The target is an AsnC family transcriptional regulator from Palleronia.

Target sequence: MQCVFVQIRCRPGTAYKVAEEIVLRELQSELYSTSGDFDLLLKLYIPKGQDVGKYINDHLLDIDGIERTLTTLTFRAF

Starting minibinder: SPLDDVPLSPEEEARARRLRRELLRQVAAFARQVIAETGDEAAGLAVLERGSRIGPRKQRRAYIRHGDRAVEVFMAEIKRQAAQ

Structure prediction before any mutation:
Amino acid sequence: MQCVFVQIRCRPGTAYKVAEEIVLRELQSELYSTSGDFDLLLKLYIPKGQDVGKYINDHLLDIDGIERTLTTLTFRAF
Amino acid sequence: SPLDDVPLSPEEEARARRLRRELLRQVAAFARQVIAETGDEAAGLAVLERGSRIGPRKQRRAYIRHGDRAVEVFMAEIKRQAAQ
Repeated sequence: MQCVFVQIRCRPGTAYKVAEEIVLRELQSELYSTSGDFDLLLKLYIPKGQDVGKYINDHLLDIDGIERTLTTLTFRAF
Repeated sequence: SPLDDVPLSPEEEARARRLRRELLRQVAAFARQVIAETGDEAAGLAVLERGSRIGPRKQRRAYIRHGDRAVEVFMAEIKRQAAQ
């Protein structure tokens, strides 16, 4: 498994609905609401060898209310 | 946690996963109730945030300690935190 962070910006009024769907899909290792240009921070684990962009597209981006995502790959934890 | 090394049967592993799914459904139901009662979407998000911190390992440890009562234990804590 590899650890990936996704910042998610939601349409106004949809942040709860998006967060609920993420939780019910069991996508998150962790999920936070955040200040700034994004509304949510999602930590998830993706199977090694999987295309990260495809995985996020297939499992996350069809949720109604998501306007933009910014994905951060991680290489090691200290 | 030394509990992460406790062996569980395939049936016990499956039950721990089912209990986490049940927990997440109850968290979502409670979050919706909080929004309906208060009109405060941020309060519902806070409930979801608290529930989302209960990952598979944490639920597995709770299952080892509490068995089927693990969901009740987590929900009681989440409801207590929301009342603060």

Every structure and binding outcome here is a computational prediction, and none has been measured experimentally.

Trial 1 makes Ala62→Ser in the binder's third helix, and the ranking is essentially unchanged. Neither alanine nor serine keeps a steady contact with the target, so the added hydroxyl has no partner across the interface. The starting design remains the current lead.

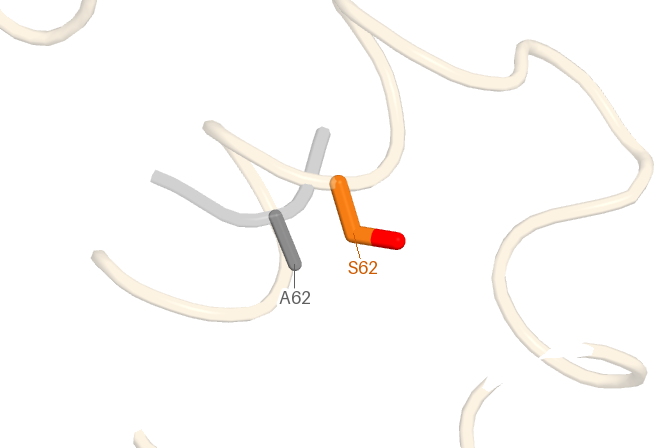
Ala62→Ser, with the old side chain in gray and the new in orange; target residues, blue in close-ups, are too distant to appear here. Only one of the repeated predictions is pictured each time, with dashes for its possible hydrogen bonds; the text goes by what most predictions agree on, which may be fewer bonds.

Trial 2 tries Ala28→Gln in helix 1, and predicted binding is far weaker. The binder's alanine rests against Glu20 and Leu24 on a target helix, whereas the glutamine variant cannot be placed reliably on the target. A methyl group lets two helices approach closely, and a longer side chain probably holds them apart.

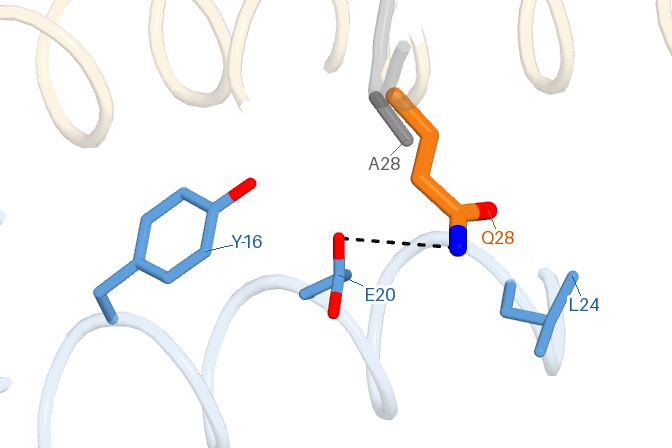
Ala28→Gln, shown with target Tyr16, Glu20 and Leu24.

Trial 3 combines Leu24→Phe + Ala43→Pro + Arg57→Asn and ranks higher. Binder Phe24, in helix 1, lies against target Val23 and Glu26, just as the leucine did. Its broad ring may cover the valine and the nonpolar stem of the glutamate more fully. Binder positions 43 and 57, in helices 2 and 3, have no lasting target contact before or after, but they could influence the fold, so the gain cannot be assigned to phenylalanine alone. All three mutations enter the current lead.

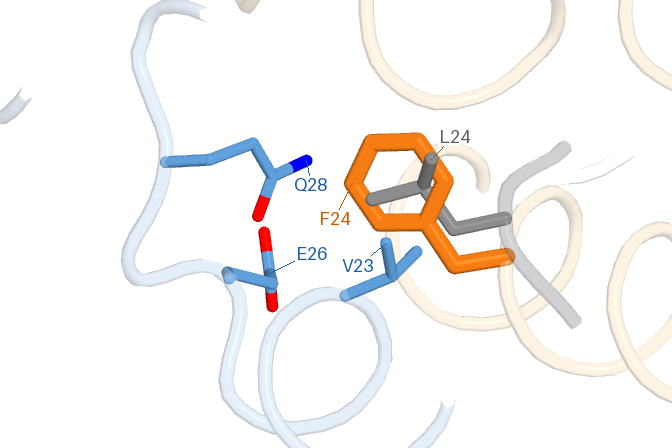
Leu24→Phe beside target Val23, Glu26 and Gln28.

In trial 4, Phe24→Tyr + Gly44→Met + Glu49→Asp + Arg53→Pro ranks far lower than the current lead. Binder Phe24 had covered target Val23 and Glu26. The other contacts, all from helix 2, were light: Gly44 grazed target Tyr16, Glu49 target Leu31 and Tyr32, and Arg53 target Tyr32. The variant has no dependable binding geometry to inspect. Proline may disrupt the helical backbone, or methionine may crowd the space glycine left open, but these effects cannot be separated.

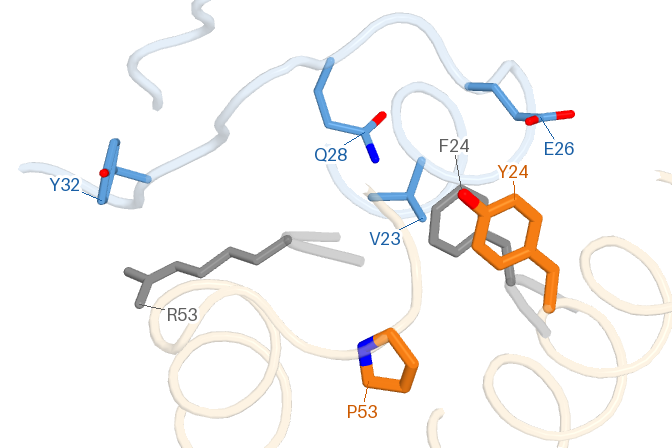
Phe24→Tyr and Arg53→Pro laid onto the earlier design's pose, with target Val23, Glu26, Gln28 and Tyr32.

Trial 5, Ser1→Asp, leaves predicted binding about where it was. This residue sits in the binder's N-terminal loop and has no stable target contact with or without the negative charge. The mutation is not kept.

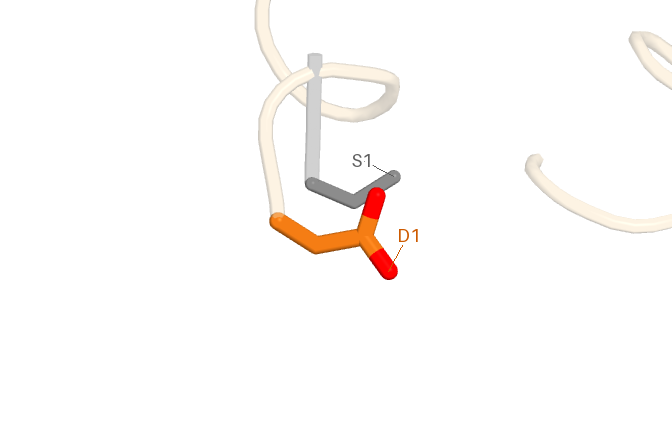
Ser1→Asp, with no target residue near enough to draw.

Trial 6 introduces Phe24→Ile + Glu49→Leu + Ser52→Leu, and predicted binding is weaker. Binder Ile24 still meets target Val23 but no longer reaches Glu26. In helix 2, Leu52 also settles against target Val23, giving up the packing and backbone hydrogen bond that Ser52 had with target Gln28. Meanwhile, binder Leu49 turns a glancing contact into fuller packing along target Leu31, Tyr32 and Ser33, and binder Glu41 picks up target Gly13. The losses at binder positions 24 and 52 may outweigh these additions, a reminder that new hydrophobic contacts need not improve a design.

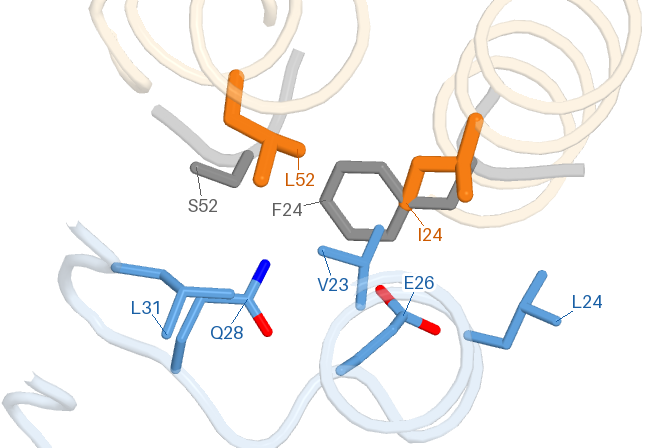
Phe24→Ile and Ser52→Leu among target Val23, Leu24, Glu26, Gln28 and Leu31.

Trial 7 makes Leu45→Met in helix 2, and the design ranks lower. The binder's leucine leans on target Tyr16; methionine keeps that contact and also reaches target Ala19. The contacts alone do not explain the decline. One possibility is that branched leucine already fits well, while the more flexible methionine costs more to hold in place.

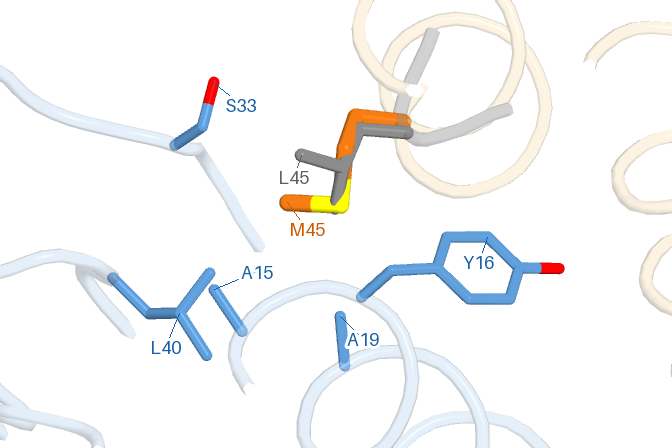
Leu45→Met with target Ala15, Tyr16, Ala19, Ser33 and Leu40.

With Arg20→Glu + Phe24→Tyr + Ala28→His + Arg32→Tyr, trial 8 gives much weaker predicted binding. No credible complex emerges for this rewritten helix 1. In the current lead, binder Arg20 forms a salt bridge with target Glu26, while binder Arg32 forms one with target Glu20 and lies against target Tyr16. The variant removes both positive charges and puts an acid where it could repel Glu26. It also adds a hydroxyl to the ring over target Val23 and enlarges the alanine facing Glu20, so charge and crowding may both contribute.

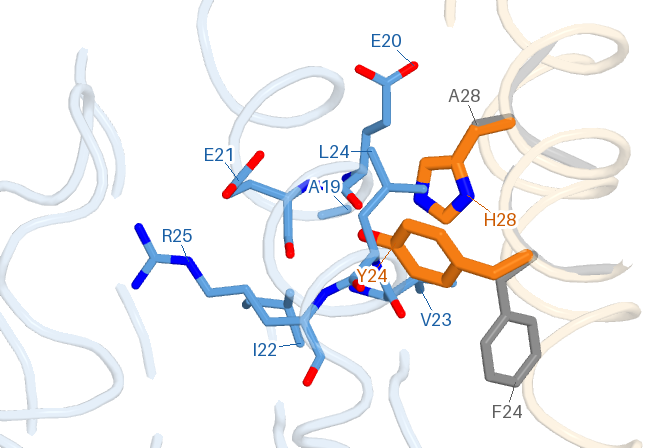
Phe24→Tyr and Ala28→His superimposed on the earlier design's pose, alongside target residues Ala19 through Arg25.

Trial 9 tests Ala31→His + Leu48→Val + Glu49→Pro + Arg53→Gln, which ranks far lower. The binder adopts a different pose. Its His31, in helix 1, keeps alanine's contact with target Tyr16 and adds a hydrogen bond to it. However, binder Leu48 had nestled among target Tyr16, Ala19 and Glu20, and Val48 only skims target residues Gln28 through Leu31. Binder positions 49 and 53 lose their light touch on the target strand around Tyr32. A shorter side chain next to a helix-breaking proline plausibly unseats helix 2.

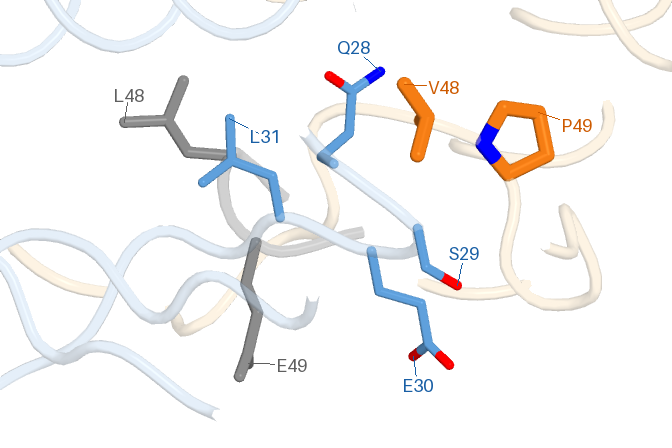
Leu48→Val and Glu49→Pro, with the old binder laid onto the new pose near target Gln28, Ser29, Glu30 and Leu31.

Trial 10 brings Phe24→Lys + Leu45→Met + Leu48→Phe + Glu49→Lys, and the ranking falls sharply. The binder's placement becomes uncertain, so only the old contacts offer clues. Lysine replaces the ring covering target Val23, and any attraction to nearby Glu26 does not rescue the combination. Both binder leucines against target Tyr16 change shape, and the charge beside target Leu31 and Tyr32 reverses. Leu45→Met is unfavorable alone, and the other mutations probably deepen the loss.

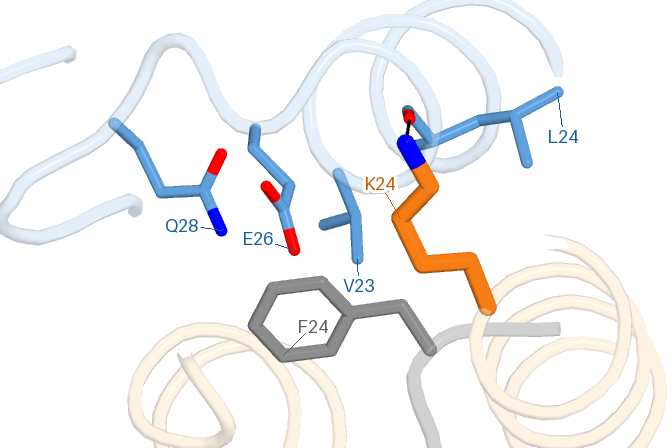
Phe24→Lys next to target Val23, Leu24, Glu26 and Gln28.

For trial 11, the mutations are Ala28→Leu + Leu45→Phe + Leu48→Gln + Glu49→Ser, and predicted binding is far weaker. The variant finds no well-defined position on the target. Larger side chains replace binder Ala28, against target Glu20, and binder Leu45, against target Tyr16. Polar glutamine replaces the leucine over target Ala19, and serine shortens the side chain near target Tyr32. The set may overfill some spaces while burying an amide that has no hydrogen-bonding partner.

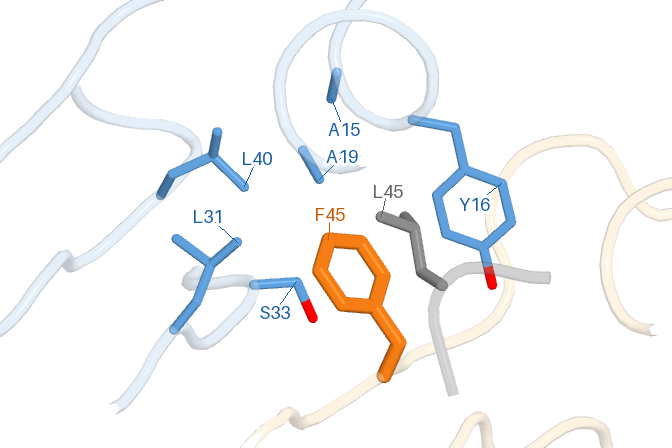
Leu45→Phe, drawn with target residues including Ala15, Tyr16, Ala19 and Ser33.

Trial 12 applies Arg20→Tyr + Glu41→Phe + Leu48→Phe and ranks far below the current lead, with no trustworthy pose. Tyrosine cannot reproduce the salt bridge from binder Arg20 to target Glu26. Binder Glu41 and Leu48 both sat against target Tyr16, where rigid phenyl rings may not fit. Leu48→Phe has now appeared in two unfavorable combinations, which casts suspicion on it without isolating its effect.

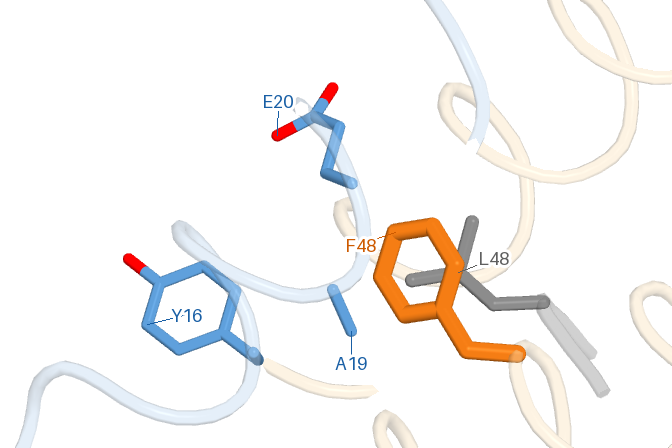
Leu48→Phe with target Tyr16, Ala19 and Glu20.

In trial 13, Asp68→Glu makes no appreciable difference to the ranking. The mutation lengthens an acidic side chain in binder helix 4, and neither version engages the target consistently. The current lead keeps its aspartate.

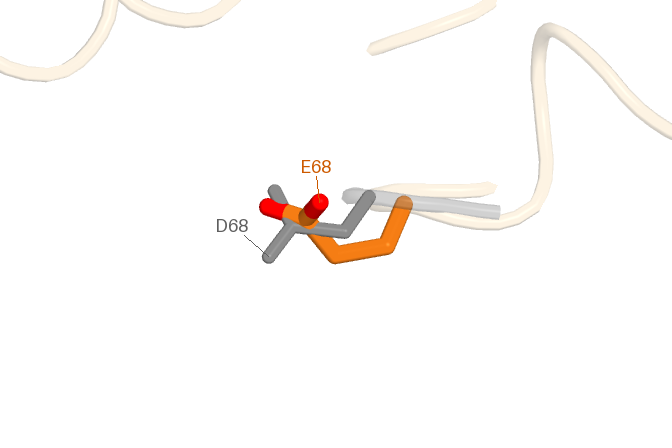
Asp68→Glu, with no target residue within drawing range.

Trial 14 joins Ala28→His + Glu41→Val + Gly44→Phe, and predicted binding is much weaker. The modelled complex is too uncertain to show new contacts. Binder Ala28 had fitted against target Glu20, while binder Glu41 lay against target Tyr16 and Gly44 brushed it. Rings replacing two very small residues could obstruct the approach to the target helix, and valine is less suited to a helix than glutamate. The result is consistent with the earlier enlargements of binder Ala28.

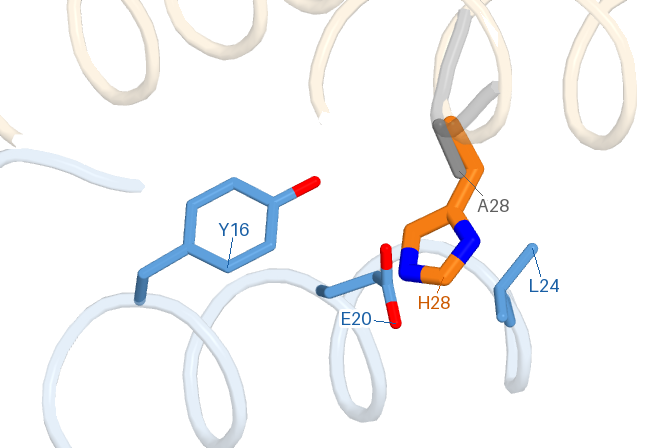
Ala28→His overlaid on the earlier design's pose, with target Tyr16, Glu20 and Leu24.

Trial 15 makes Ser1→Asp + Gln59→Met + Arg69→Ala + Gln81→Leu, and predicted binding is stronger. These binder residues lie in the N-terminal loop, helix 3 and helix 4, and none holds a steady target contact before or after. Their contacts therefore do not explain the gain, which might come through the binder's fold or its more negative charge. Ser1→Asp was neutral alone, suggesting that the other mutations, or the combination, matter. All four are carried into the current lead.

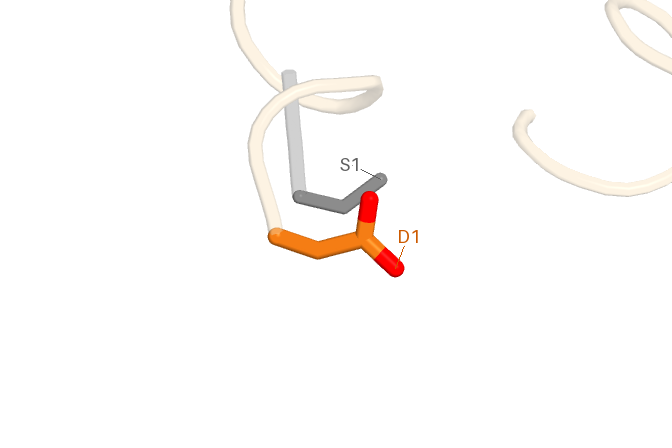
Ser1→Asp, with the target too far away to be drawn.

Trial 16 tries Gln26→Arg, which ranks about level with the current lead. Although binder position 26 belongs to helix 1, neither side chain makes a persistent contact with the target. Adding arginine to this helix evidently does not guarantee a salt bridge with the target's glutamates, and the glutamine stays.

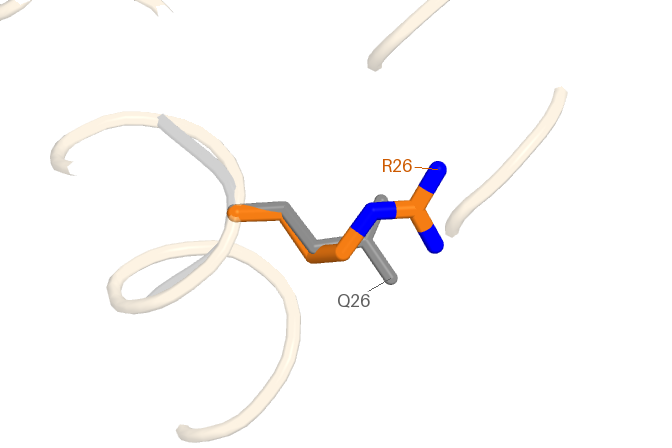
Gln26→Arg, without any target residue close enough to show.

In trial 17, Glu49→Val ranks higher. In the current lead going into this trial, binder Glu49 rests on target Tyr32 and hydrogen bonds with target Ser33, including its backbone. Valine gives up those bonds and only brushes target Leu31, Tyr32 and Ser33. Its neighbors in helix 2 gain contacts, however: Leu45 now meets target Ser33, and Leu48 and Ser52 both reach target Val23. A smaller, uncharged residue may let the helix settle more snugly and avoid the cost of stripping water from a carboxylate. The mutation joins the current lead.

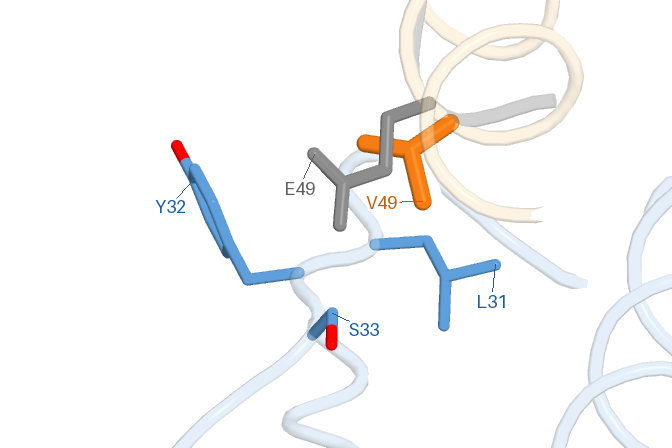
Glu49→Val beside target Leu31, Tyr32 and Ser33.

Trial 18 combines Arg21→His + Phe24→His + Leu45→Glu + Leu48→Ser, and predicted binding is far weaker. No reliable arrangement of the two proteins remains. Binder Arg21 had rested against target Glu26, and Phe24 against target Val23 and Glu26. Binder Leu45 had spanned target Tyr16 and Ser33, while Leu48 covered target Tyr16, Ala19, Glu20 and Val23. Putting polar or charged groups in place of the phenylalanine and both leucines probably dismantles the hydrophobic center of the interface.

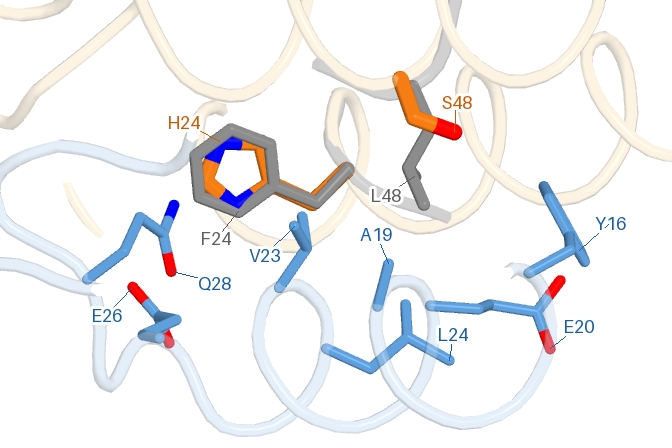
Leu48→Ser and Phe24→His laid onto the earlier design's pose, with target residues including Tyr16, Ala19, Glu20, Val23 and Glu26.

The best design overall comes from trial 17 and carries Ser1→Asp + Leu24→Phe + Ala43→Pro + Glu49→Val + Arg57→Asn + Gln59→Met + Arg69→Ala + Gln81→Leu. It ranks far higher than the starting design, and its interface is predicted with confidence.

Final sequence: DPLDDVPLSPEEEARARRLRRELFRQVAAFARQVIAETGDEAPGLAVLVRGSRIGPNKMRRAYIRHGDAAVEVFMAEIKRLAAQ

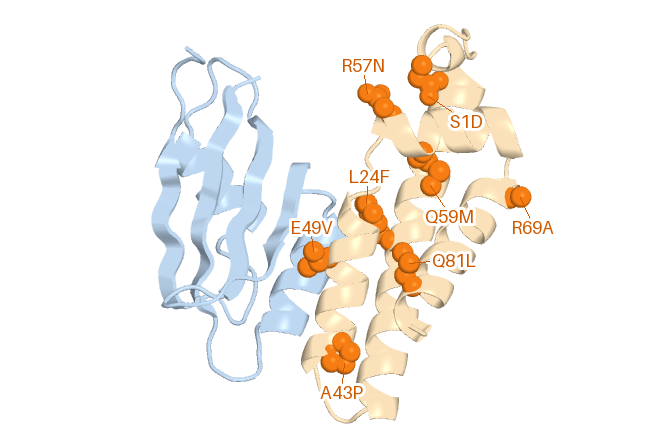
The whole final complex, with the target in pale blue, the binder in pale orange and the side chains that differ from the start as orange spheres.

The predictions favor a binder that lays two helices against the target surface running from Tyr16 to Gln28, reaching the strand at Ser33. At the center, they favor hydrophobic side chains: binder Phe24 over target Val23 and Glu26, Leu45 against target Tyr16 and Ser33, and Leu48 across target Tyr16, Ala19, Glu20 and Val23. Binder Ala31, Ile35 and Glu41 help enclose target Tyr16, and a small alanine suits binder position 28, opposite target Glu20.

Around this center, the favored designs retain salt bridges from binder Arg20 to target Glu26 and from binder Arg32 to target Glu20. They also keep binder Arg21 against target Glu26 and binder Ser52 at target Gln28, although none of these four binder residues was mutated alone. At binder position 49, valine is preferred to glutamate, apparently because its neighbors then pack better.

The predictions argue against enlarging binder Ala28 or exchanging Leu45 for methionine. With less certainty, because the mutations came in groups, they also disfavor polar residues at binder positions 24, 45 and 48, bulk at 44, an aromatic ring at 48, proline at 49 or 53, and loss of the arginines that face the target's glutamates.